Editing a minibinder against a halobacterial UspA domain protein

The target is a UspA domain protein from Halobacteria.

Target sequence: MYTRILIPTDGSEGATLAAKQGVDLAKTYDSALHVIHVVDLHPPYTEVDLERLYAAFEKAGQEAIDEAVDQAEAAGVCSIEATILEGSPAIAILEYADKHDIDLIVMGTHGRRGIRRYLIGSVAERVVRLASVPVLTVRMSNDPPSIDP

Starting binder sequence: NEESEENEEEADEQSEAAVELAKKAIESLIDSKDDNLELSVYFPAKHLSRVLAEVVEYMGEIKADLLMIVEEKDGIARITLRKKGGKKDEKQ

Modelled complex:
Amino acid sequence: MYTRILIPTDGSEGATLAAKQGVDLAKTYDSALHVIHVVDLHPPYTEVDLERLYAAFEKAGQEAIDEAVDQAEAAGVCSIEATILEGSPAIAILEYADKHDIDLIVMGTHGRRGIRRYLIGSVAERVVRLASVPVLTVRMSNDPPSIDP
Amino acid sequence: NEESEENEEEADEQSEAAVELAKKAIESLIDSKDDNLELSVYFPAKHLSRVLAEVVEYMGEIKADLLMIVEEKDGIARITLRKKGGKKDEKQ
Repeated sequence: MYTRILIPTDGSEGATLAAKQGVDLAKTYDSALHVIHVVDLHPPYTEVDLERLYAAFEKAGQEAIDEAVDQAEAAGVCSIEATILEGSPAIAILEYADKHDIDLIVMGTHGRRGIRRYLIGSVAERVVRLASVPVLTVRMSNDPPSIDP
Repeated sequence: NEESEENEEEADEQSEAAVELAKKAIESLIDSKDDNLELSVYFPAKHLSRVLAEVVEYMGEIKADLLMIVEEKDGIARITLRKKGGKKDEKQ
């Protein structure tokens, strides 16, 4: 059914959970697995530190990718592609999915700045609203559902 | 007519993909050791009636005891699935 599965990761706990589920699905369907990280350079940073900051973000992104790839290899997923992208995360995810004929996106509900009062973060919300393919989101529900006071 | 048939065939494939994803999410939850795992399937709301009917039938067939929350907003359906919790206090 699913031949190409995309796992966007930002190294968050939510992304790690999503990677576990996406790897299991890729094993089940014998899918090609795509793991991406988007370096978001929309920062309040000074010009002097941009090269060092980019290198740090890229290194962290590569570590997040390596963790997901290691999981996939250990599970026996045969086709794994891993890529670091630059840009706005939701847009980059959607463009990648379209360009590579991804037929399933598996992601966490919140990134590094997630707000627990909302069930879904802004990147995931944009992806689910704009994706032309199914999206599976993953989280741990240790706390009560979010409620507005 | 040919365009109409192609559109219906494409819509059937989309709804069938969403049904398969939801069934797989149910299986993943049953097999998971994590009682707090929550999976949400998003798909176009125009497919909600079919997807929901097939998911409920499937859960009945395998006697799945899962909590299911169904929501729709802005043309997007969301089916959220998790285990019906035993109290976490009992697990320490």

All structures and effects on binding are computed estimates, with none measured by experiment.

In round one, the binder edit p.Asp34Tyr is predicted to boost binding and enters the working design. This loop position lies against target Met140 before and after, and binder Asn36 now touches that methionine too. An aromatic ring plausibly suits the nonpolar, sulfur-containing side chain better than a carboxylate does.

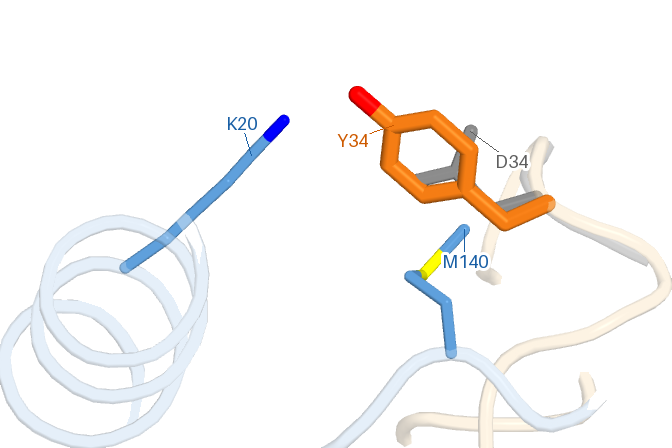
The p.Asp34Tyr edit, with the old side chain gray, the new one orange, and target Lys20 and Met140 blue. Only one of the repeated predictions is pictured each time, with dashes for its possible hydrogen bonds; the text counts only contacts that most of the models share.

Round two tries p.Tyr42Phe, which ranks worse and is dropped. Both rings, on the binder's first strand, contact target Val128 and Thr137, and the backbone hydrogen bond to target Val135 persists. Only tyrosine also rests against Val135, suggesting that its hydroxyl influences how the residue sits.

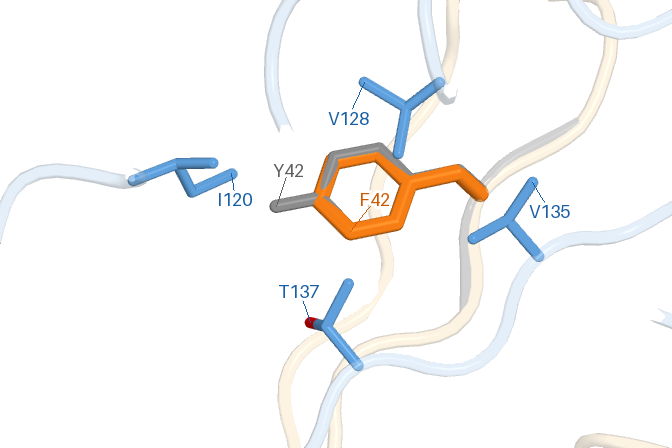
The p.Tyr42Phe edit beside target Val128, Val135 and Thr137.

With p.Lys24His in round three, computed binding goes up, and the edit is kept. Lysine, in the binder's first helix, touches target Leu25 and Tyr29. Histidine retains Leu25, trades Tyr29 for target Asp24 and hydrogen-bonds to target Gln21. Its compact polar ring may better match this mixed surface. Binder Asn36 also gains a hydrogen bond to the backbone of target Ser141, and binder Leu37 reaches target Met140.

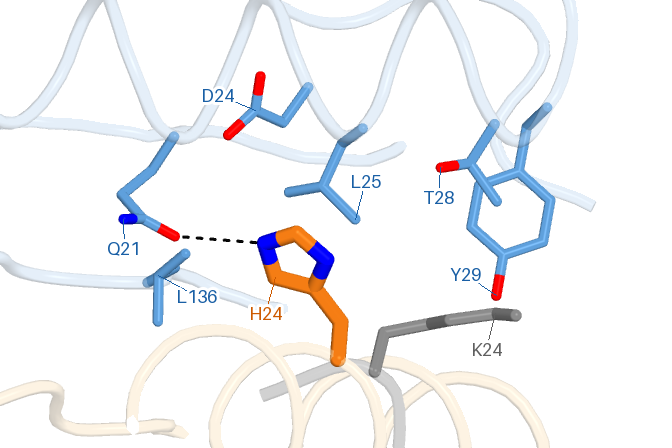
The p.Lys24His edit with target Gln21, Asp24, Leu25 and Tyr29.

Round four, p.Asn36Glu, leaves predicted binding about level, so asparagine stays. Glutamate shifts this loop residue's packing from target Met140 and Ser141 to Asn142, but backbone pairing with Ser141 survives. That bond needs no particular side chain, which may explain the tolerance.

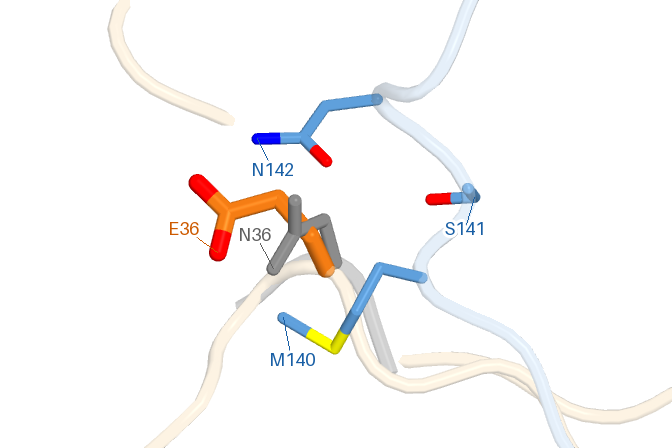
The p.Asn36Glu edit near target Met140, Ser141 and Asn142.

In round five, p.Leu37Lys is predicted to diminish binding and is set aside. Lysine preserves this first-strand position's contact with target Met140 and adds a hydrogen bond to target Gln21. The cost of placing a charge beside a nonpolar surface may outweigh the new bond.

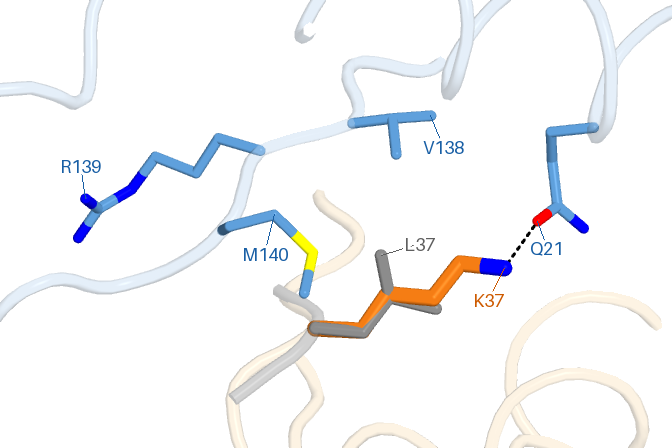
The p.Leu37Lys edit with target Gln21, Val138 and Met140.

Round six brings p.Leu39Ser, which ranks far worse and is discarded. Leucine extends from the first strand to lie against target Gln21 and Val138, whereas serine only hydrogen-bonds to Gln21. Binder His24 and Ser28 lose their own hydrogen bonds to that glutamine. Serine appears to sacrifice nonpolar bulk while disturbing an existing polar network.

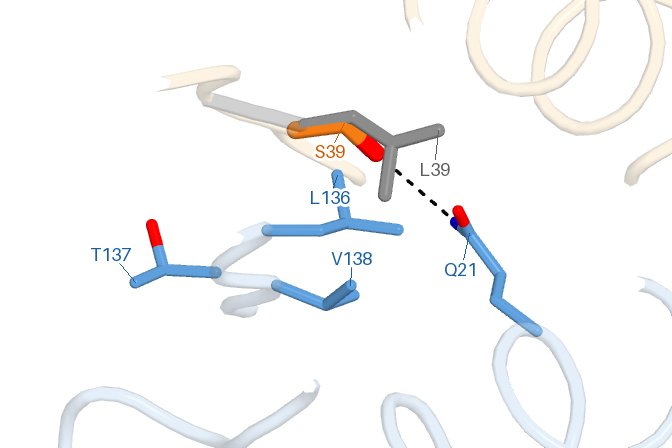
The p.Leu39Ser edit beside target Gln21, Leu136 and Val138.

The p.Leu21Ser variant of round seven is predicted to bind far worse, so leucine remains. From the first helix, binder Leu21 nestles among target Leu25, Leu104 and Leu136. Serine loses these contacts, leaving a backbone hydrogen bond to target Tyr2. It is probably too small and polar to cover the hydrophobic patch.

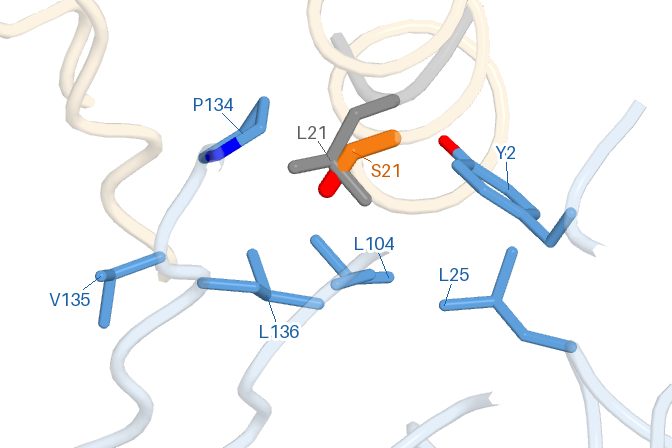
The p.Leu21Ser edit with target Tyr2, Leu25, Leu104 and Leu136.

Round eight combines p.Leu21Phe and p.Arg82Ala, and computed binding goes down sharply. Neither is retained. Phenylalanine keeps target Leu25 and Leu104 and reaches Tyr2 and Pro134, but misses Leu136. On the binder's third strand, alanine gives up arginine's hydrogen bond to target Ser141 and its contact with Pro145. A poorly fitting ring is a possible cause, though the edits are not separated.

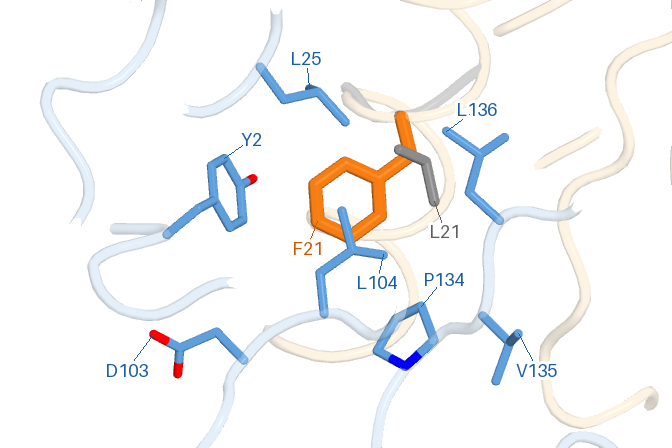
The p.Leu21Phe edit among target Tyr2, Leu25, Leu104, Pro134 and Leu136.

In round nine, p.Ser28Ala with p.Tyr42Ser is far inferior by the score, and both are dropped. Helical position 28 loses its hydrogen bond to target Gln21. Serine at 42 maintains the backbone pairing and touches target Val128, but no longer packs against Val135 or Thr137. Either the missing bond or the missing ring could contribute.

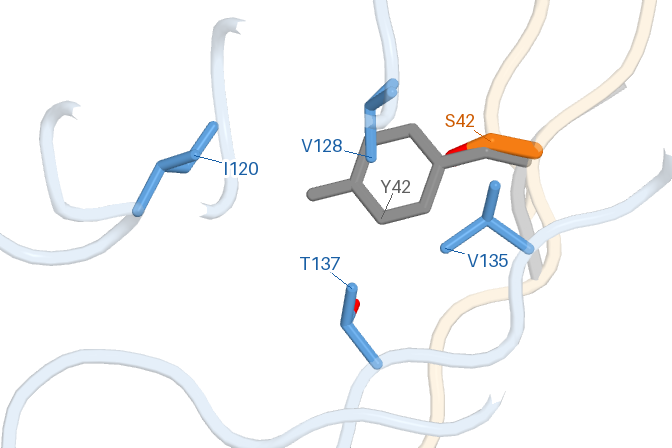
The p.Tyr42Ser edit near target Val128, Val135 and Thr137.

Round ten tests p.Arg82Asn, which ranks about the same and is not adopted. Arginine's contacts with target Ser141 and Pro145 vanish, and asparagine finds no lasting partner on the target. Those contacts seem dispensable, which points indirectly to phenylalanine as the larger problem in round eight.

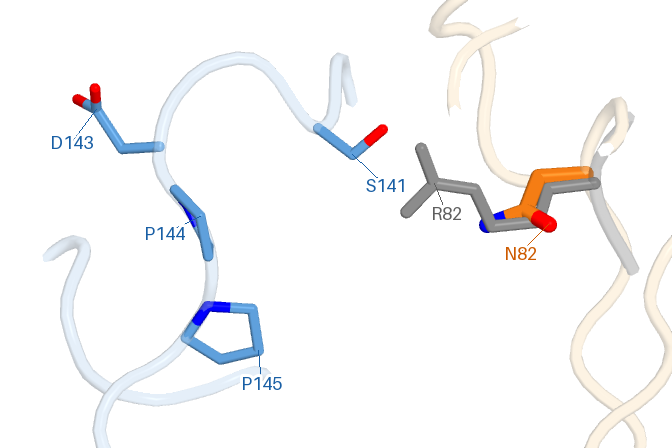
The p.Arg82Asn edit with target Ser141 and Pro145.

Round eleven pairs p.Ser28Tyr with p.Leu39Gln and is predicted to diminish binding greatly, so the working design stands. Tyrosine replaces serine's hydrogen bond with packing against target Gln21 and Asp24. Binder Gln39 hydrogen-bonds to target Gln21 and leaves Val138, while binder His24 switches its hydrogen bond from Gln21 to target Asp24. The echo of round six suggests that polarity at 39 is costly, although tyrosine may share responsibility.

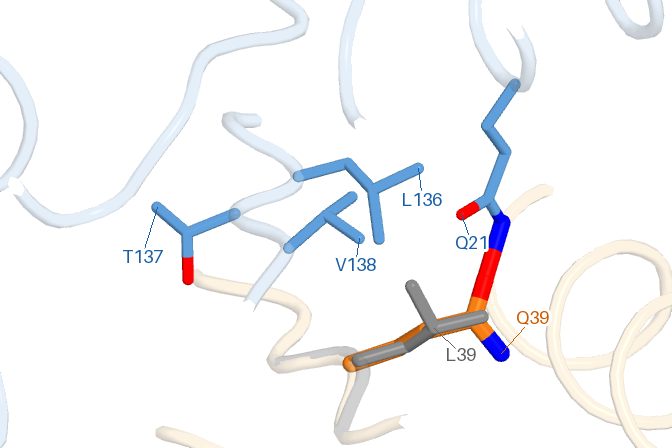
The p.Leu39Gln edit beside target Gln21, Leu136 and Val138.

In round twelve, p.Leu21Met ranks far worse and is rejected. Methionine holds on to target Leu104 and Leu136 and adds Pro134 and Val135, but loses Leu25. Binder Glu20 and Tyr42 also stop packing against target Met1 and Val135, respectively. Hydrophobicity alone seems insufficient here, and leucine's branched shape may matter.

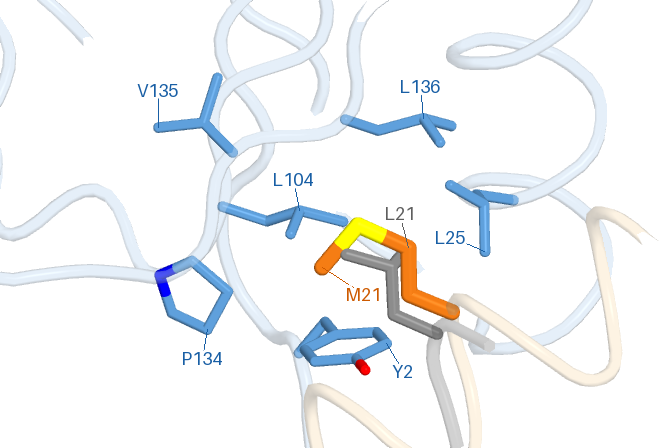
The p.Leu21Met edit with target Leu25, Leu104, Pro134, Val135 and Leu136.

Round thirteen introduces p.Ala18Leu and p.Leu39Ile, and the result is predicted to bind better. Both join the working design. In the first helix, Ala18 only grazes target Tyr2, whereas leucine reaches target Pro134. Isoleucine at 39 stays against target Gln21 and exchanges Val138 for Leu136, while binder Leu37 picks up target Leu17 and Val138. Broader nonpolar coverage is a likely explanation, but neither edit can be credited alone.

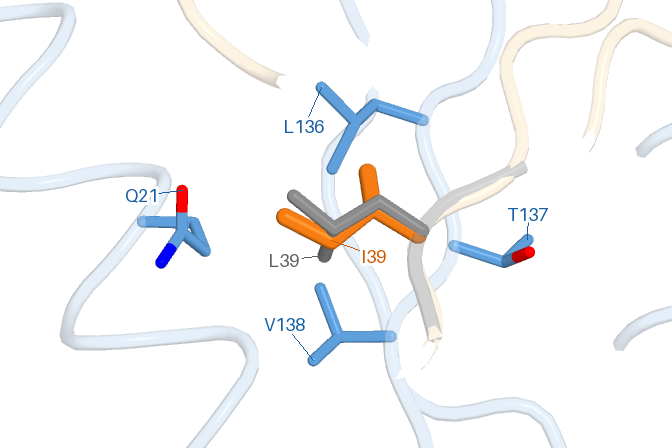
The p.Leu39Ile edit near target Gln21, Leu136 and Val138.

With p.Leu21Trp in round fourteen, computed binding goes down, and leucine is kept. Tryptophan retains target Leu104 but leaves Tyr2, Leu25 and Leu136 for Thr3 and Pro134. Binder Ala17 loses its hold on target Tyr2, although binder Glu20 gains hydrogen bonding to target Tyr29. The large ring apparently cannot settle where leucine does.

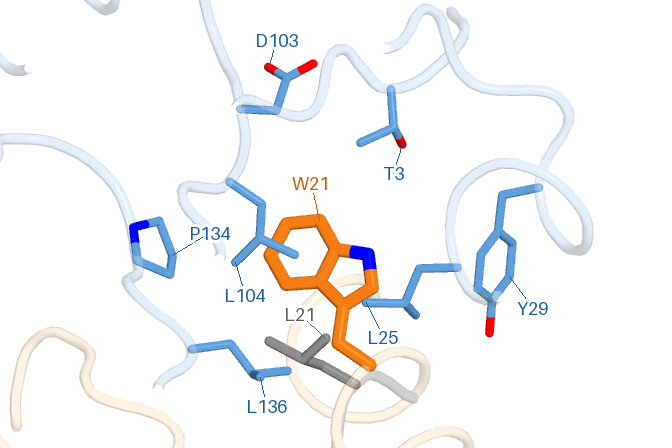
The p.Leu21Trp edit among target Thr3, Leu25, Leu104, Pro134 and Leu136.

Round fifteen, p.Ala17Tyr with p.Leu37Met, is roughly equal by the score, and neither edit is carried forward. Tyrosine in the first helix repeats alanine's contacts with target Met1 and Tyr2. Methionine keeps target Val138 and Met140 but loses target Leu17, which binder Tyr34 now touches. Much the same surface stays covered, consistent with the level result.

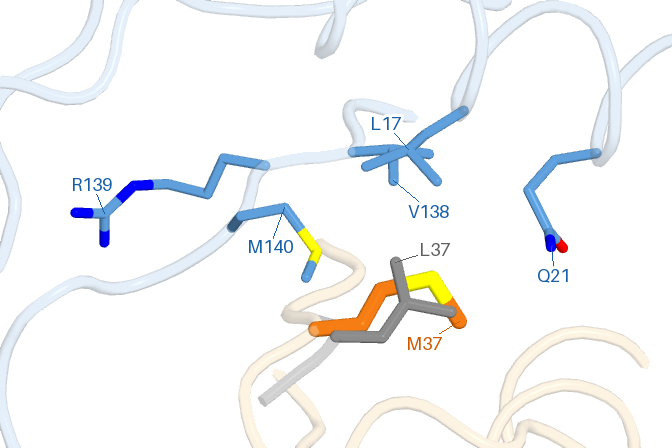
The p.Leu37Met edit with target Leu17, Val138 and Met140.

The best design overall is that of round thirteen, carrying p.Ala18Leu, p.Lys24His, p.Asp34Tyr and p.Leu39Ile. It ranks far better than the start, and its interface is predicted with confidence.

Final binder sequence: NEESEENEEEADEQSEALVELAKHAIESLIDSKYDNLEISVYFPAKHLSRVLAEVVEYMGEIKADLLMIVEEKDGIARITLRKKGGKKDEKQ

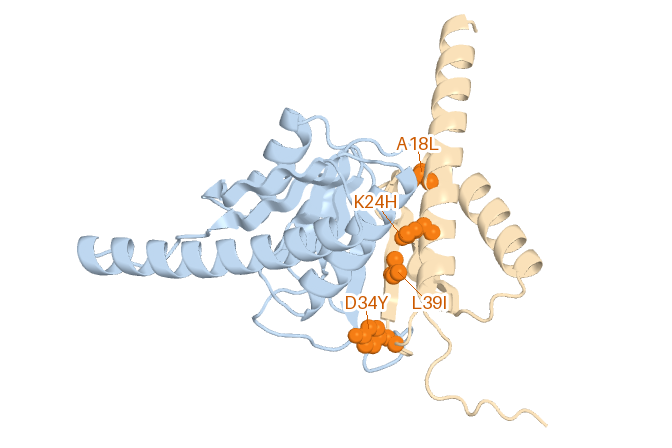
The final complex, with the target pale blue, the binder pale orange and side chains that differ from the start as orange spheres.

The predictions favor a binder that pairs a strand with the target and lays a helix over the neighboring hydrophobic patch. Binder Asn36, Glu38, Ser40 and Tyr42 make backbone hydrogen bonds to target Ser141, Arg139, Thr137 and Val135, respectively, and Glu38 adds a salt bridge to Arg139. On the helix, position 21 favors leucine, the only residue tried there that spans target Leu25 and Leu136.

Elsewhere on the binder, the models prefer nonpolar side chains at 37 and 39, tyrosine at 34 and 42, histidine at 24, and leucine at 18 together with isoleucine at 39. Positions 36 and 82 appear more forgiving. The predictions argue against making 21 small, unbranched or aromatic, trimming Tyr42, or placing polar groups at 37 or 39, even when they offer a hydrogen bond to target Gln21.